A binder for this site on the single-stranded DNA-binding protein of Erysipelothrix has to compete with water. The strands expose mostly polar side chains with a few hydrophobic ones among them, and a neighbouring loop carries acidic residues. Covering such a surface strips water from polar groups, a cost that packing and hydrogen bonds must repay.

Target sequence: MNKVIITGTLHGQLVKNEIGEGKSKLLFTIISRNDYPNREGIYENTFINCVAWNETAGFILRNFKSGDSIEAIGSIINETWEKDGVKQYKDRIHIKDVGFVPVKLKSQTE

Starting minibinder, 70 residues long: SSAEDAARARRYLEKTRPFLERLGLLKEAEAFVRQAIAEGMSYDDIVDQLIRRFFARLRPDEIAEVTRLA

Predicted complex (target, then binder):
């Protein structure tokens, strides 16, 4: 089984890349707070590279903006290529489904 | 254009200045932006690198704010 569940802040320019034959691709980042502190007691953030396709990409573009909270389900995929004879590696989450996160009212966070 | 991207990057740096000052990273962020502009980085890439390099320790509400300011 290869499943990932993420909640975080949507980050990216959110530009859908049309690749022909009705196919489209969206590249973005989810910024997720670590659930463990570092040695200084600070909860750092992890930047998670994501890709969505077709209907899922369209749904994100219609319903979300950069800076919005998002929850997502997907699978880890590997991208491997060569540049000048050196292997390059990048992990992405292939996002299969997304959901809204309940919005906190500003007065409730004071 | 490259000039427009540079202007946008400087404005983003100004908008996020309070966070950078509190983190003690303003001087480093200014140096990064100056070099990135000189190298011809796009606005979107400069913002992405600023968030990744300088804002990784912000609270979730603050991450959302610096992301929205872009």
């Amino acid at each position: 089984m290869n499943k990932v569940i993420i909640t975080g802040t949507l980050h990216g320019q959110l530009v859908k890349n049309e690749i022909g034959e009705g196919k489209s691709k969206l590249l973005f980042t989810i910024i997720s707070r670590n659930d463990y502190p570092n040695r200084e007691g600070i909860y750092e953030n992890t930047f998670i590279n994501c890709v969505a396709w077709n209907e899922t990409a369209g749904f994100i573009l219609r319903n979300f903006k950069s800076g919005d909270s998002i929850e997502a389900i997907g699978s880890i995929i590997n991208e491997t290529w060569e540049k000048d004879g050196v292997k390059q590696y990048k992990d992405r989450i292939h996002i299969k489904d997304v959901g809204f996160v309940p919005v906190k009212l500003k007065s409730q966070t004071e | 254009s490259s000039a427009e991207d540079a202007a946008r990057a400087r404005r983003y740096l100004e908008k996020t200045r309070p966070f950078l000052e509190r983190l003690g990273l303003l001087k480093e962020a200014e140096a990064f932006v100056r070099q990135a502009i000189a190298e011809g980085m796009s606005y979107d890439d400069i913002v992405d690198q600023l968030i990744r390099r300088f804002f990784a320790r912000l609270r979730p509400d603050e991450i959302a704010e610096v992301t929205r300011l872009a």

All structures and effects on binding described here were computed, not measured.

In the starting design, the binder's helix 3 placed D44 against target Q13, D48 at target H11, and I51 and R52 on target F47. The following loop used its backbone to hydrogen-bond to target N45, while binder R57 paired with target E40 and E44. Helix 4 lay across target T9, I31, R33 and G67. Each mutant was built on the best design so far and compared with it.

## Mutant 1: A64K/T67V

The double mutation A64K/T67V in helix 4 was predicted to boost binding greatly. A64 had only grazed target T9 and G67, whereas the longer lysine hydrogen-bonded to target S69 and the backbone of G67. Valine sat against target H11, S66 and G67 as threonine had, with a methyl group replacing the hydroxyl. The new hydrogen bonds, cheaper burial or both may have helped. Both mutations were carried forward.

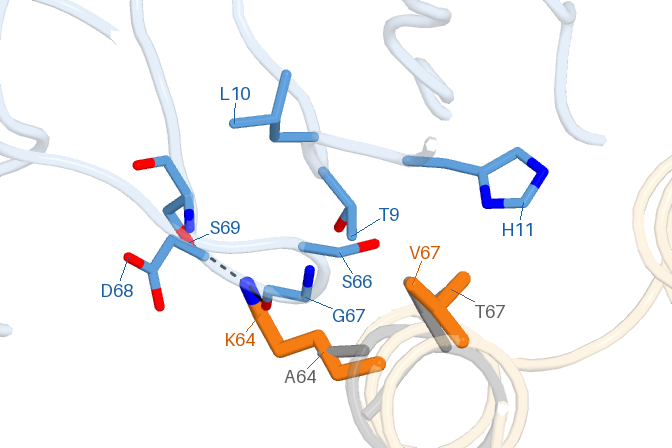
A64K/T67V near target T9, H11, S66, G67 and S69, with old side chains in gray, new ones in orange and target residues in blue. Throughout, dashed lines are the polar contacts of just the one model drawn; only those that persist from model to model count as bonds in the text.

## Mutant 2: K64E

With K64E, computed binding went down. Glutamate still hydrogen-bonded to target S69 and also touched T9, but the bond to the target's G67 backbone was gone. Lysine can donate a hydrogen bond to a backbone carbonyl and a carboxylate cannot, which probably explains the loss. K64 was retained.

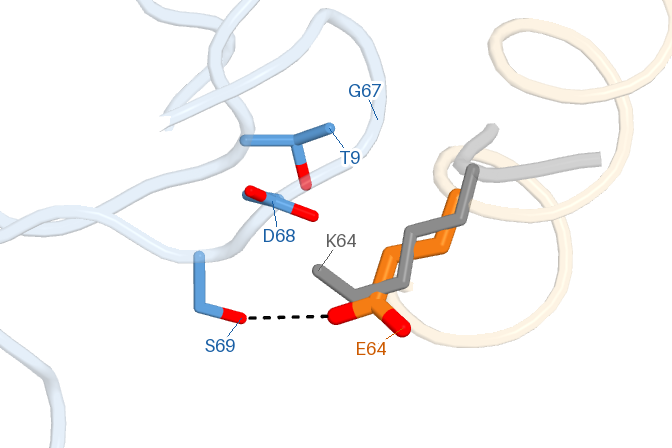
K64E beside target T9, G67, D68 and S69.

## Mutant 3: D44N

D44N in helix 3 left predicted binding essentially unchanged. In the best design so far, the aspartate both touched and hydrogen-bonded to target Q13, and asparagine kept only the packing. Neither the charge nor that bond seemed to be worth much, perhaps because water satisfies such groups equally well. The mutation was not adopted.

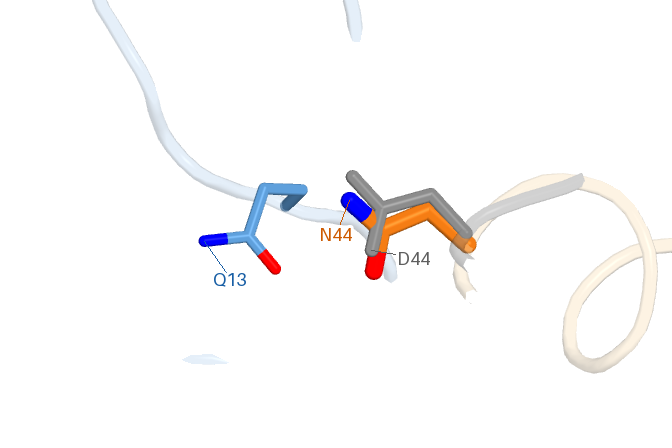
D44N next to target Q13.

## Mutant 4: L58N

The loop mutant L58N was inferior by the score. Its backbone hydrogen bond to target N45 survived, but binder I63 lost contact with that residue, and binder D44 lost its bond to target Q13. Leucine may help hold the binder in shape even though it meets the target through its main chain. It stayed in place.

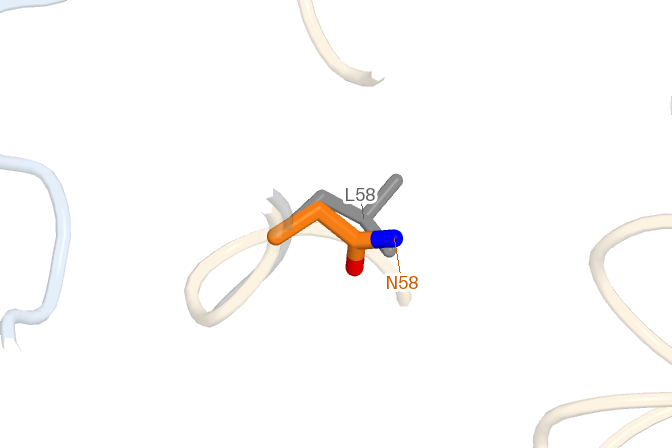
L58N, with no target residue near enough to be drawn.

## Mutant 5: A56V

A56V, in the same loop, was predicted to improve binding. Valine preserved alanine's backbone hydrogen bonds to target N45 and added packing against target E44. The backbone of binder F55 now also bonded to target N45, while binder R57 gave up its packing against target E44. A branched side chain may have filled space and steadied the loop, and A56V joined the best design so far.

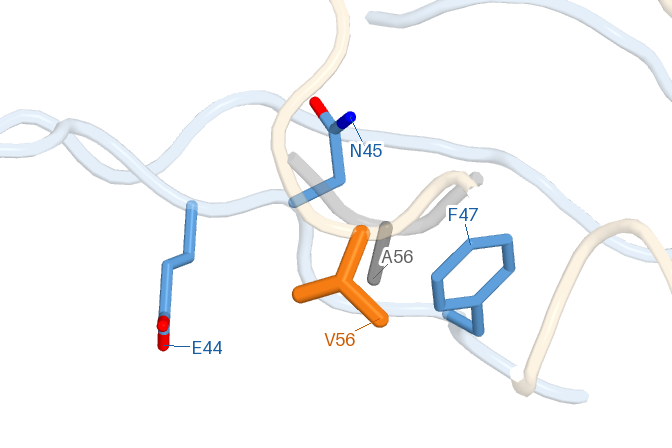
A56V alongside target E44, N45 and F47.

## Mutant 6: I51E/I63E

Computed binding fell steeply with I51E/I63E. I51 in helix 3 had rested on target F47, and I63 in helix 4 on target T9, I31 and N45. The mutant could not be placed reliably on the target, so its contacts are unknown. Burying carboxylates against the site's scarce hydrophobic surface was probably costly, though the blame cannot be divided between the positions. Both isoleucines were kept.

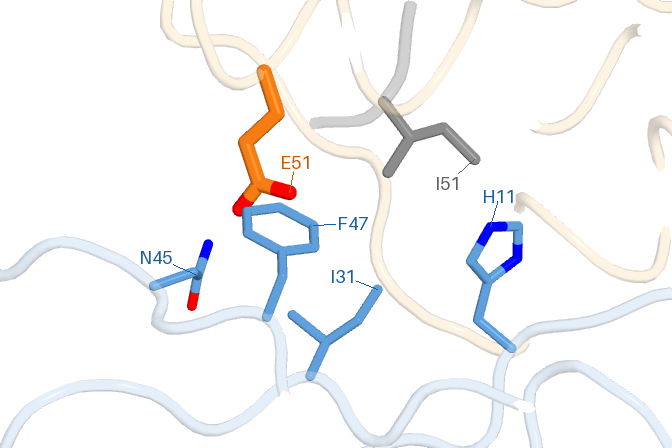
I51E laid onto the earlier design's pose, near target H11, I31, N45 and F47.

## Mutant 7: D44W

D44W was superior by the score. Tryptophan lay against target Q13 without the hydrogen bond that aspartate had made. Since asparagine had also dropped that bond with little effect, the gain plausibly came from the broad indole ring, which can cover more of a glutamine side chain than either small residue. W44 was carried forward.

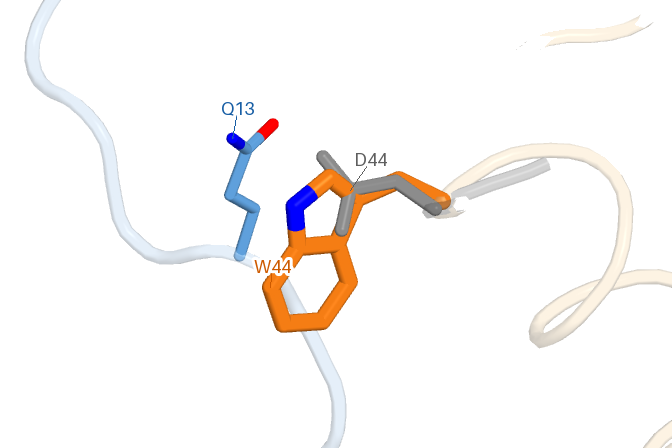
D44W and its target neighbour Q13.

## Mutant 8: R52Y

R52Y in helix 3 was predicted to impair binding severely. Arginine had lain on target F47 while hydrogen-bonding to T29 and N49, and tyrosine retained only the F47 contact. The binder loop's packing shifted, and binder F55 and K64 lost their bonds to target N45 and G67, respectively. Arginine was kept, and it seems suited here because its flat guanidinium can cover a ring while donating hydrogen bonds from its edge.

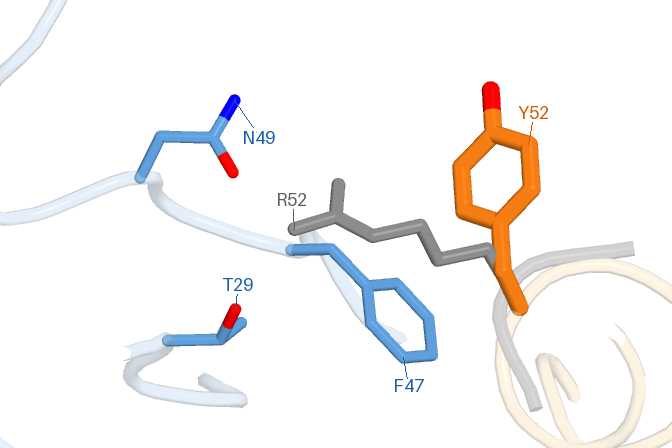
R52Y among target T29, F47 and N49.

## Mutant 9: V67E

V67E was predicted to diminish binding. Glutamate gained a hydrogen bond to target H11 but lost valine's contact with target S66. Next door, binder R68 let go of target G67, and the bond from binder F55 to target N45 also disappeared. The new hydrogen bond apparently did not repay these losses and the cost of dehydrating a charge, so V67 remained.

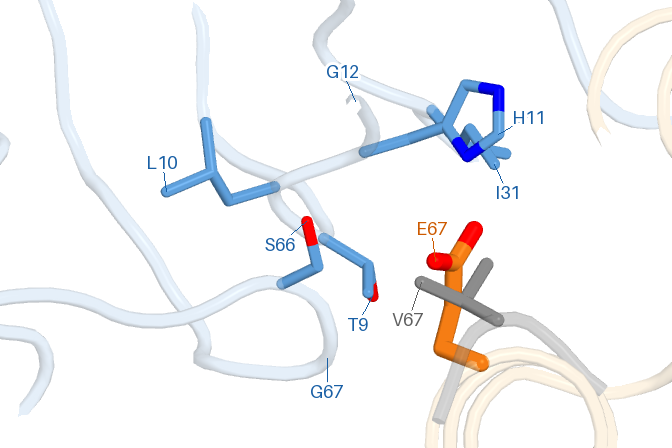
V67E facing target H11, S66 and G67.

## Mutant 10: V56E

Computed binding declined with V56E. The residue's backbone still bonded to target N45, but its side chain now put a negative charge against target E44, and binder F55 lost its bond to target N45. Repulsion between the carboxylates is a likely cause. Valine was retained.

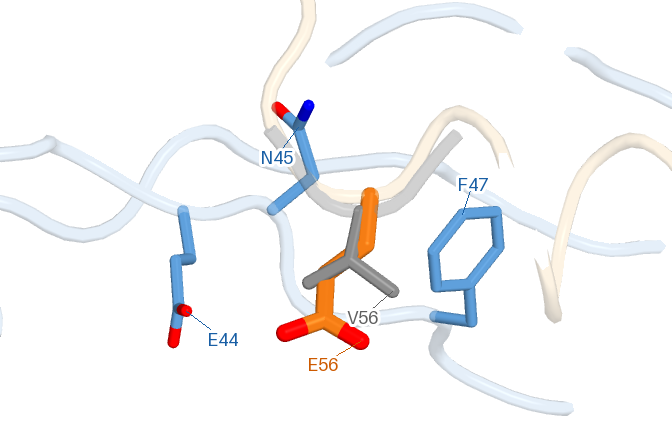
V56E near target E44, N45 and F47.

## Mutant 11: R57E/P60T

R57E/P60T was about level with the best design so far by the score. In the loop, salt bridges to target E40 and E44 gave way to like charges close together, while packing against target I42 persisted. At the start of helix 4, threonine only brushed target T9 and R33, where proline had rested on R33. The binder's backbone gained a bond from L58 to target R33 and lost that from F55 to target N45.

Compensation is possible, but the contacts do not clearly explain why the charge reversal was tolerated. Neither mutation was adopted.

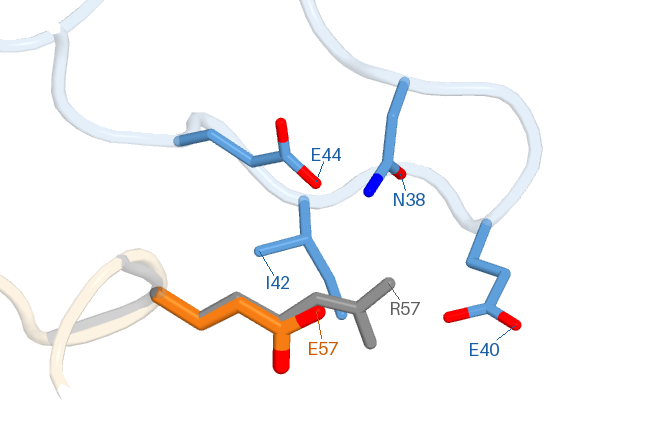
R57E beside target N38, E40, I42 and E44.

## Mutant 12: R57N

The single mutation R57N was predicted to weaken binding. Asparagine still touched target I42 but replaced the salt bridges to target E40 and E44 with no polar contact. Binder F55 and K64 also lost their bonds to target N45 and G67. Given the previous mutant, loss of positive charge is unlikely to be the whole explanation, and these wider changes may have contributed. R57 stayed.

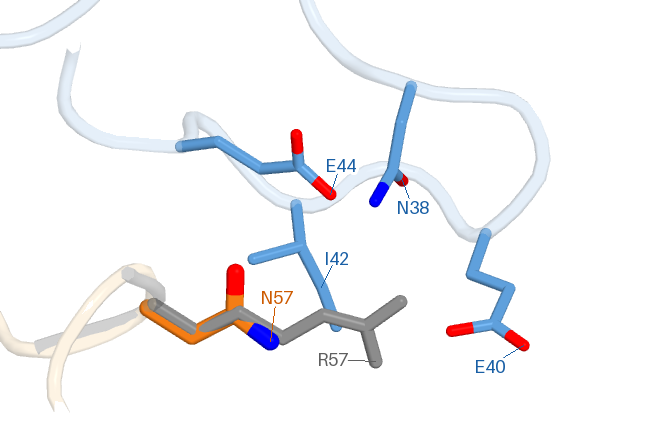
R57N with target N38, E40, I42 and E44.

## Mutant 13: V56K/V67K

V56K/V67K was far inferior by the score. K56 kept its backbone bonds to target N45 but moved from target E44 to F47, forming no salt bridge. K67 added hydrogen bonds to target H11 and S66 and touched T9. Meanwhile, binder R52 lost its bond to target N49, binder F55 its bond to target N45, and binder I63 its contact with target T9. Long charged side chains may have unsettled their neighbours, but either lysine could be responsible. Both were discarded.

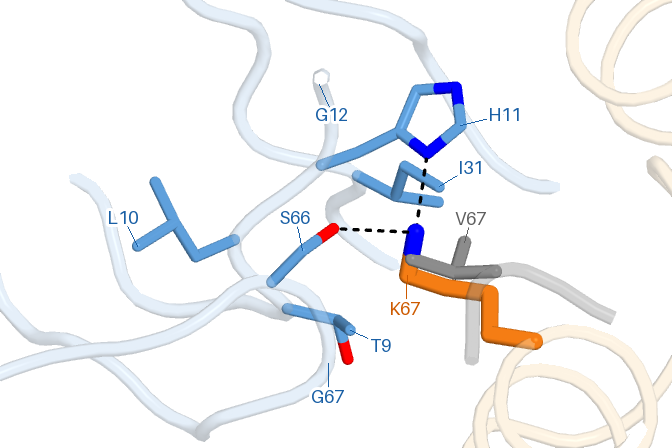
V67K near target T9, H11, S66 and G67.

## Mutant 14: L58E

L58E sent computed binding sharply down. The backbone bond to target N45 remained, and the only contact lost was between binder I63 and target T9, which hardly accounts for so large an effect. Together with L58N, the result suggests that the loop needs a hydrophobic side chain here for its own structure. L58 was kept.

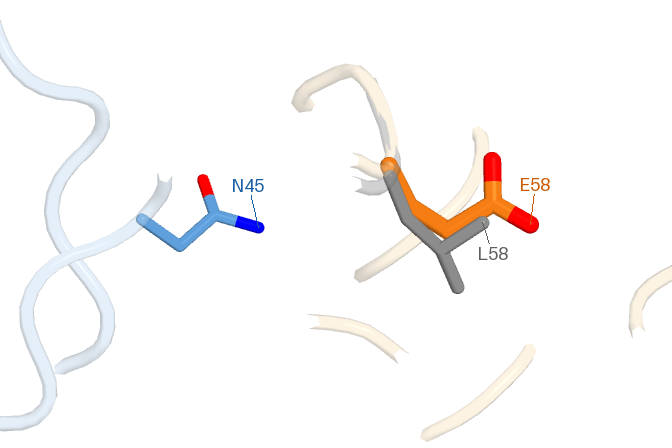
L58E next to target N45.

## Mutant 15: V67N

A large loss of binding was predicted for V67N. Asparagine hydrogen-bonded to target H11 and S66 but no longer packed against S66 or G67, and binder F55 lost its bond to target N45. As with glutamate, extra hydrogen bonding came with a poorer prediction. Because asparagine is neutral, the shared problem was probably polarity and fit more than charge. V67 was again retained.

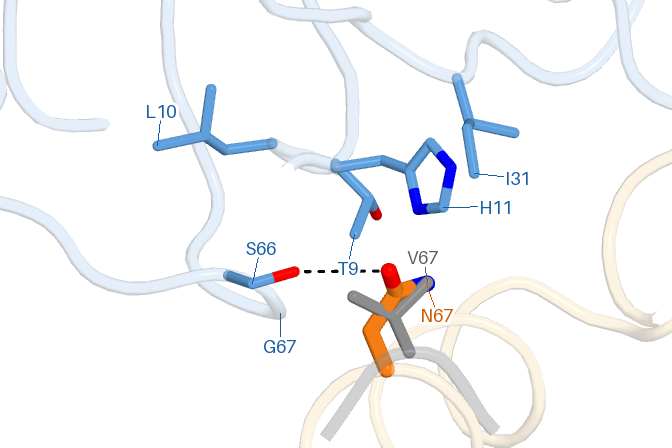
V67N beside target H11, S66 and G67.

## Mutant 16: R57Q

R57Q made no appreciable difference to computed binding. Glutamine stayed against target I42 and exchanged the salt bridges for a hydrogen bond to target E44, while binder K64 gained contact with target T9. Being a methylene longer than asparagine may have let it reach a partner that the shorter amide missed. With no clear gain, arginine remained.

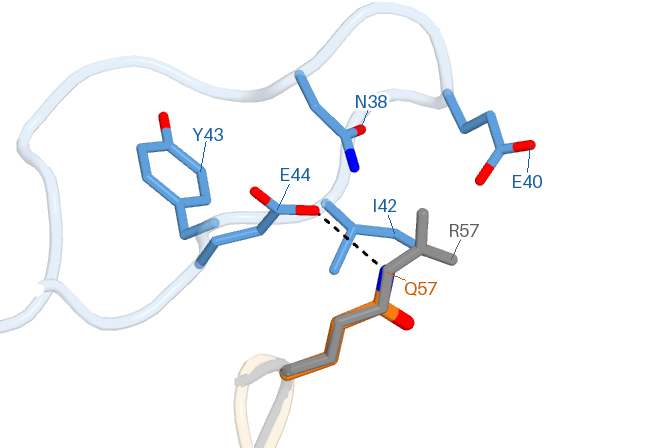
R57Q among target E40, I42, Y43 and E44.

## Mutant 17: R57M/R68L

R57M/R68L was predicted to impair binding. Methionine lay against target I42 and E44 without the salt bridges. Leucine in helix 4 still touched target G67 but lacked arginine's hydrogen bond to its backbone, and binder F55 lost its bond to target N45. Removing hydrogen-bond donors plausibly did the harm, although neither mutation was tested alone. Both arginines were kept.

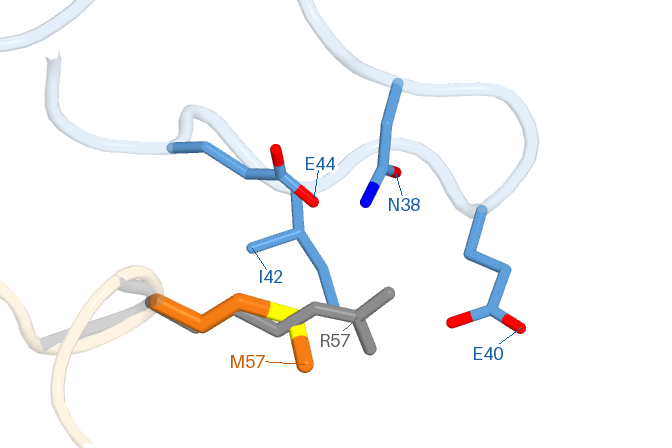
R57M near target N38, E40, I42 and E44.

## Mutant 18: I51L/F55M

With I51L/F55M, computed binding held roughly steady. Leucine preserved the contact with target F47 and also reached H11, whereas methionine made no lasting target contact in place of F55's backbone bond to target N45. Packing against target E44 passed from binder V56 to R57. These hydrophobic exchanges may each have been mild, or may have cancelled out. They were not carried forward.

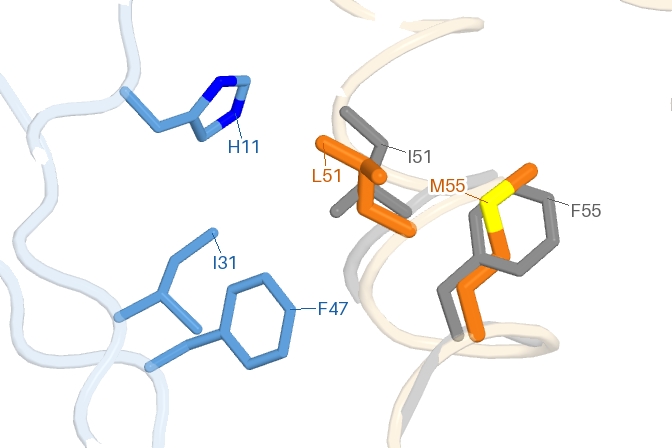
I51L/F55M with target H11, I31 and F47.

## The resulting design

The best design overall was mutant 7, which carried D44W/A56V/A64K/T67V. It was far superior to the start by the score, and its interface was predicted with confidence.

Final sequence: SSAEDAARARRYLEKTRPFLERLGLLKEAEAFVRQAIAEGMSYWDIVDQLIRRFFVRLRPDEIKEVVRLA

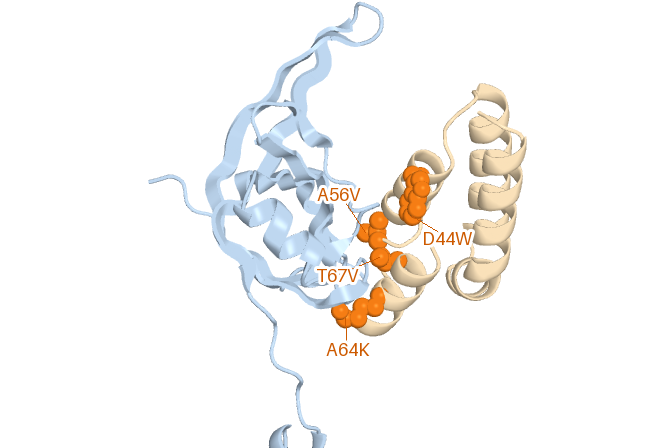
The final complex, with the target in pale blue, the binder in pale orange and the side chains changed by D44W/A56V/A64K/T67V as orange spheres.

## What this target wants from a binder

The predictions favored hydrophobic packing even on this polar site: an aliphatic residue at binder position 51 on target F47, isoleucine at 63 over target I31, valine at 67 beside target H11, valine at 56 beside target E44, and tryptophan at 44 against target Q13. They also favored long hydrogen-bond donors, with arginine at 52 for target T29 and N49 and lysine at 64 for target G67 and S69. The binder loop held target N45 through its backbone and fared best with leucine at 58. Position 57 accepted arginine or glutamine, but did less well with asparagine.

The changes to avoid, by these predictions, were polar replacements at 58 or 67, glutamate at 56 or 64, glutamates at 51 and 63 together, and tyrosine at 52. An added hydrogen bond was a poor trade when it displaced close packing.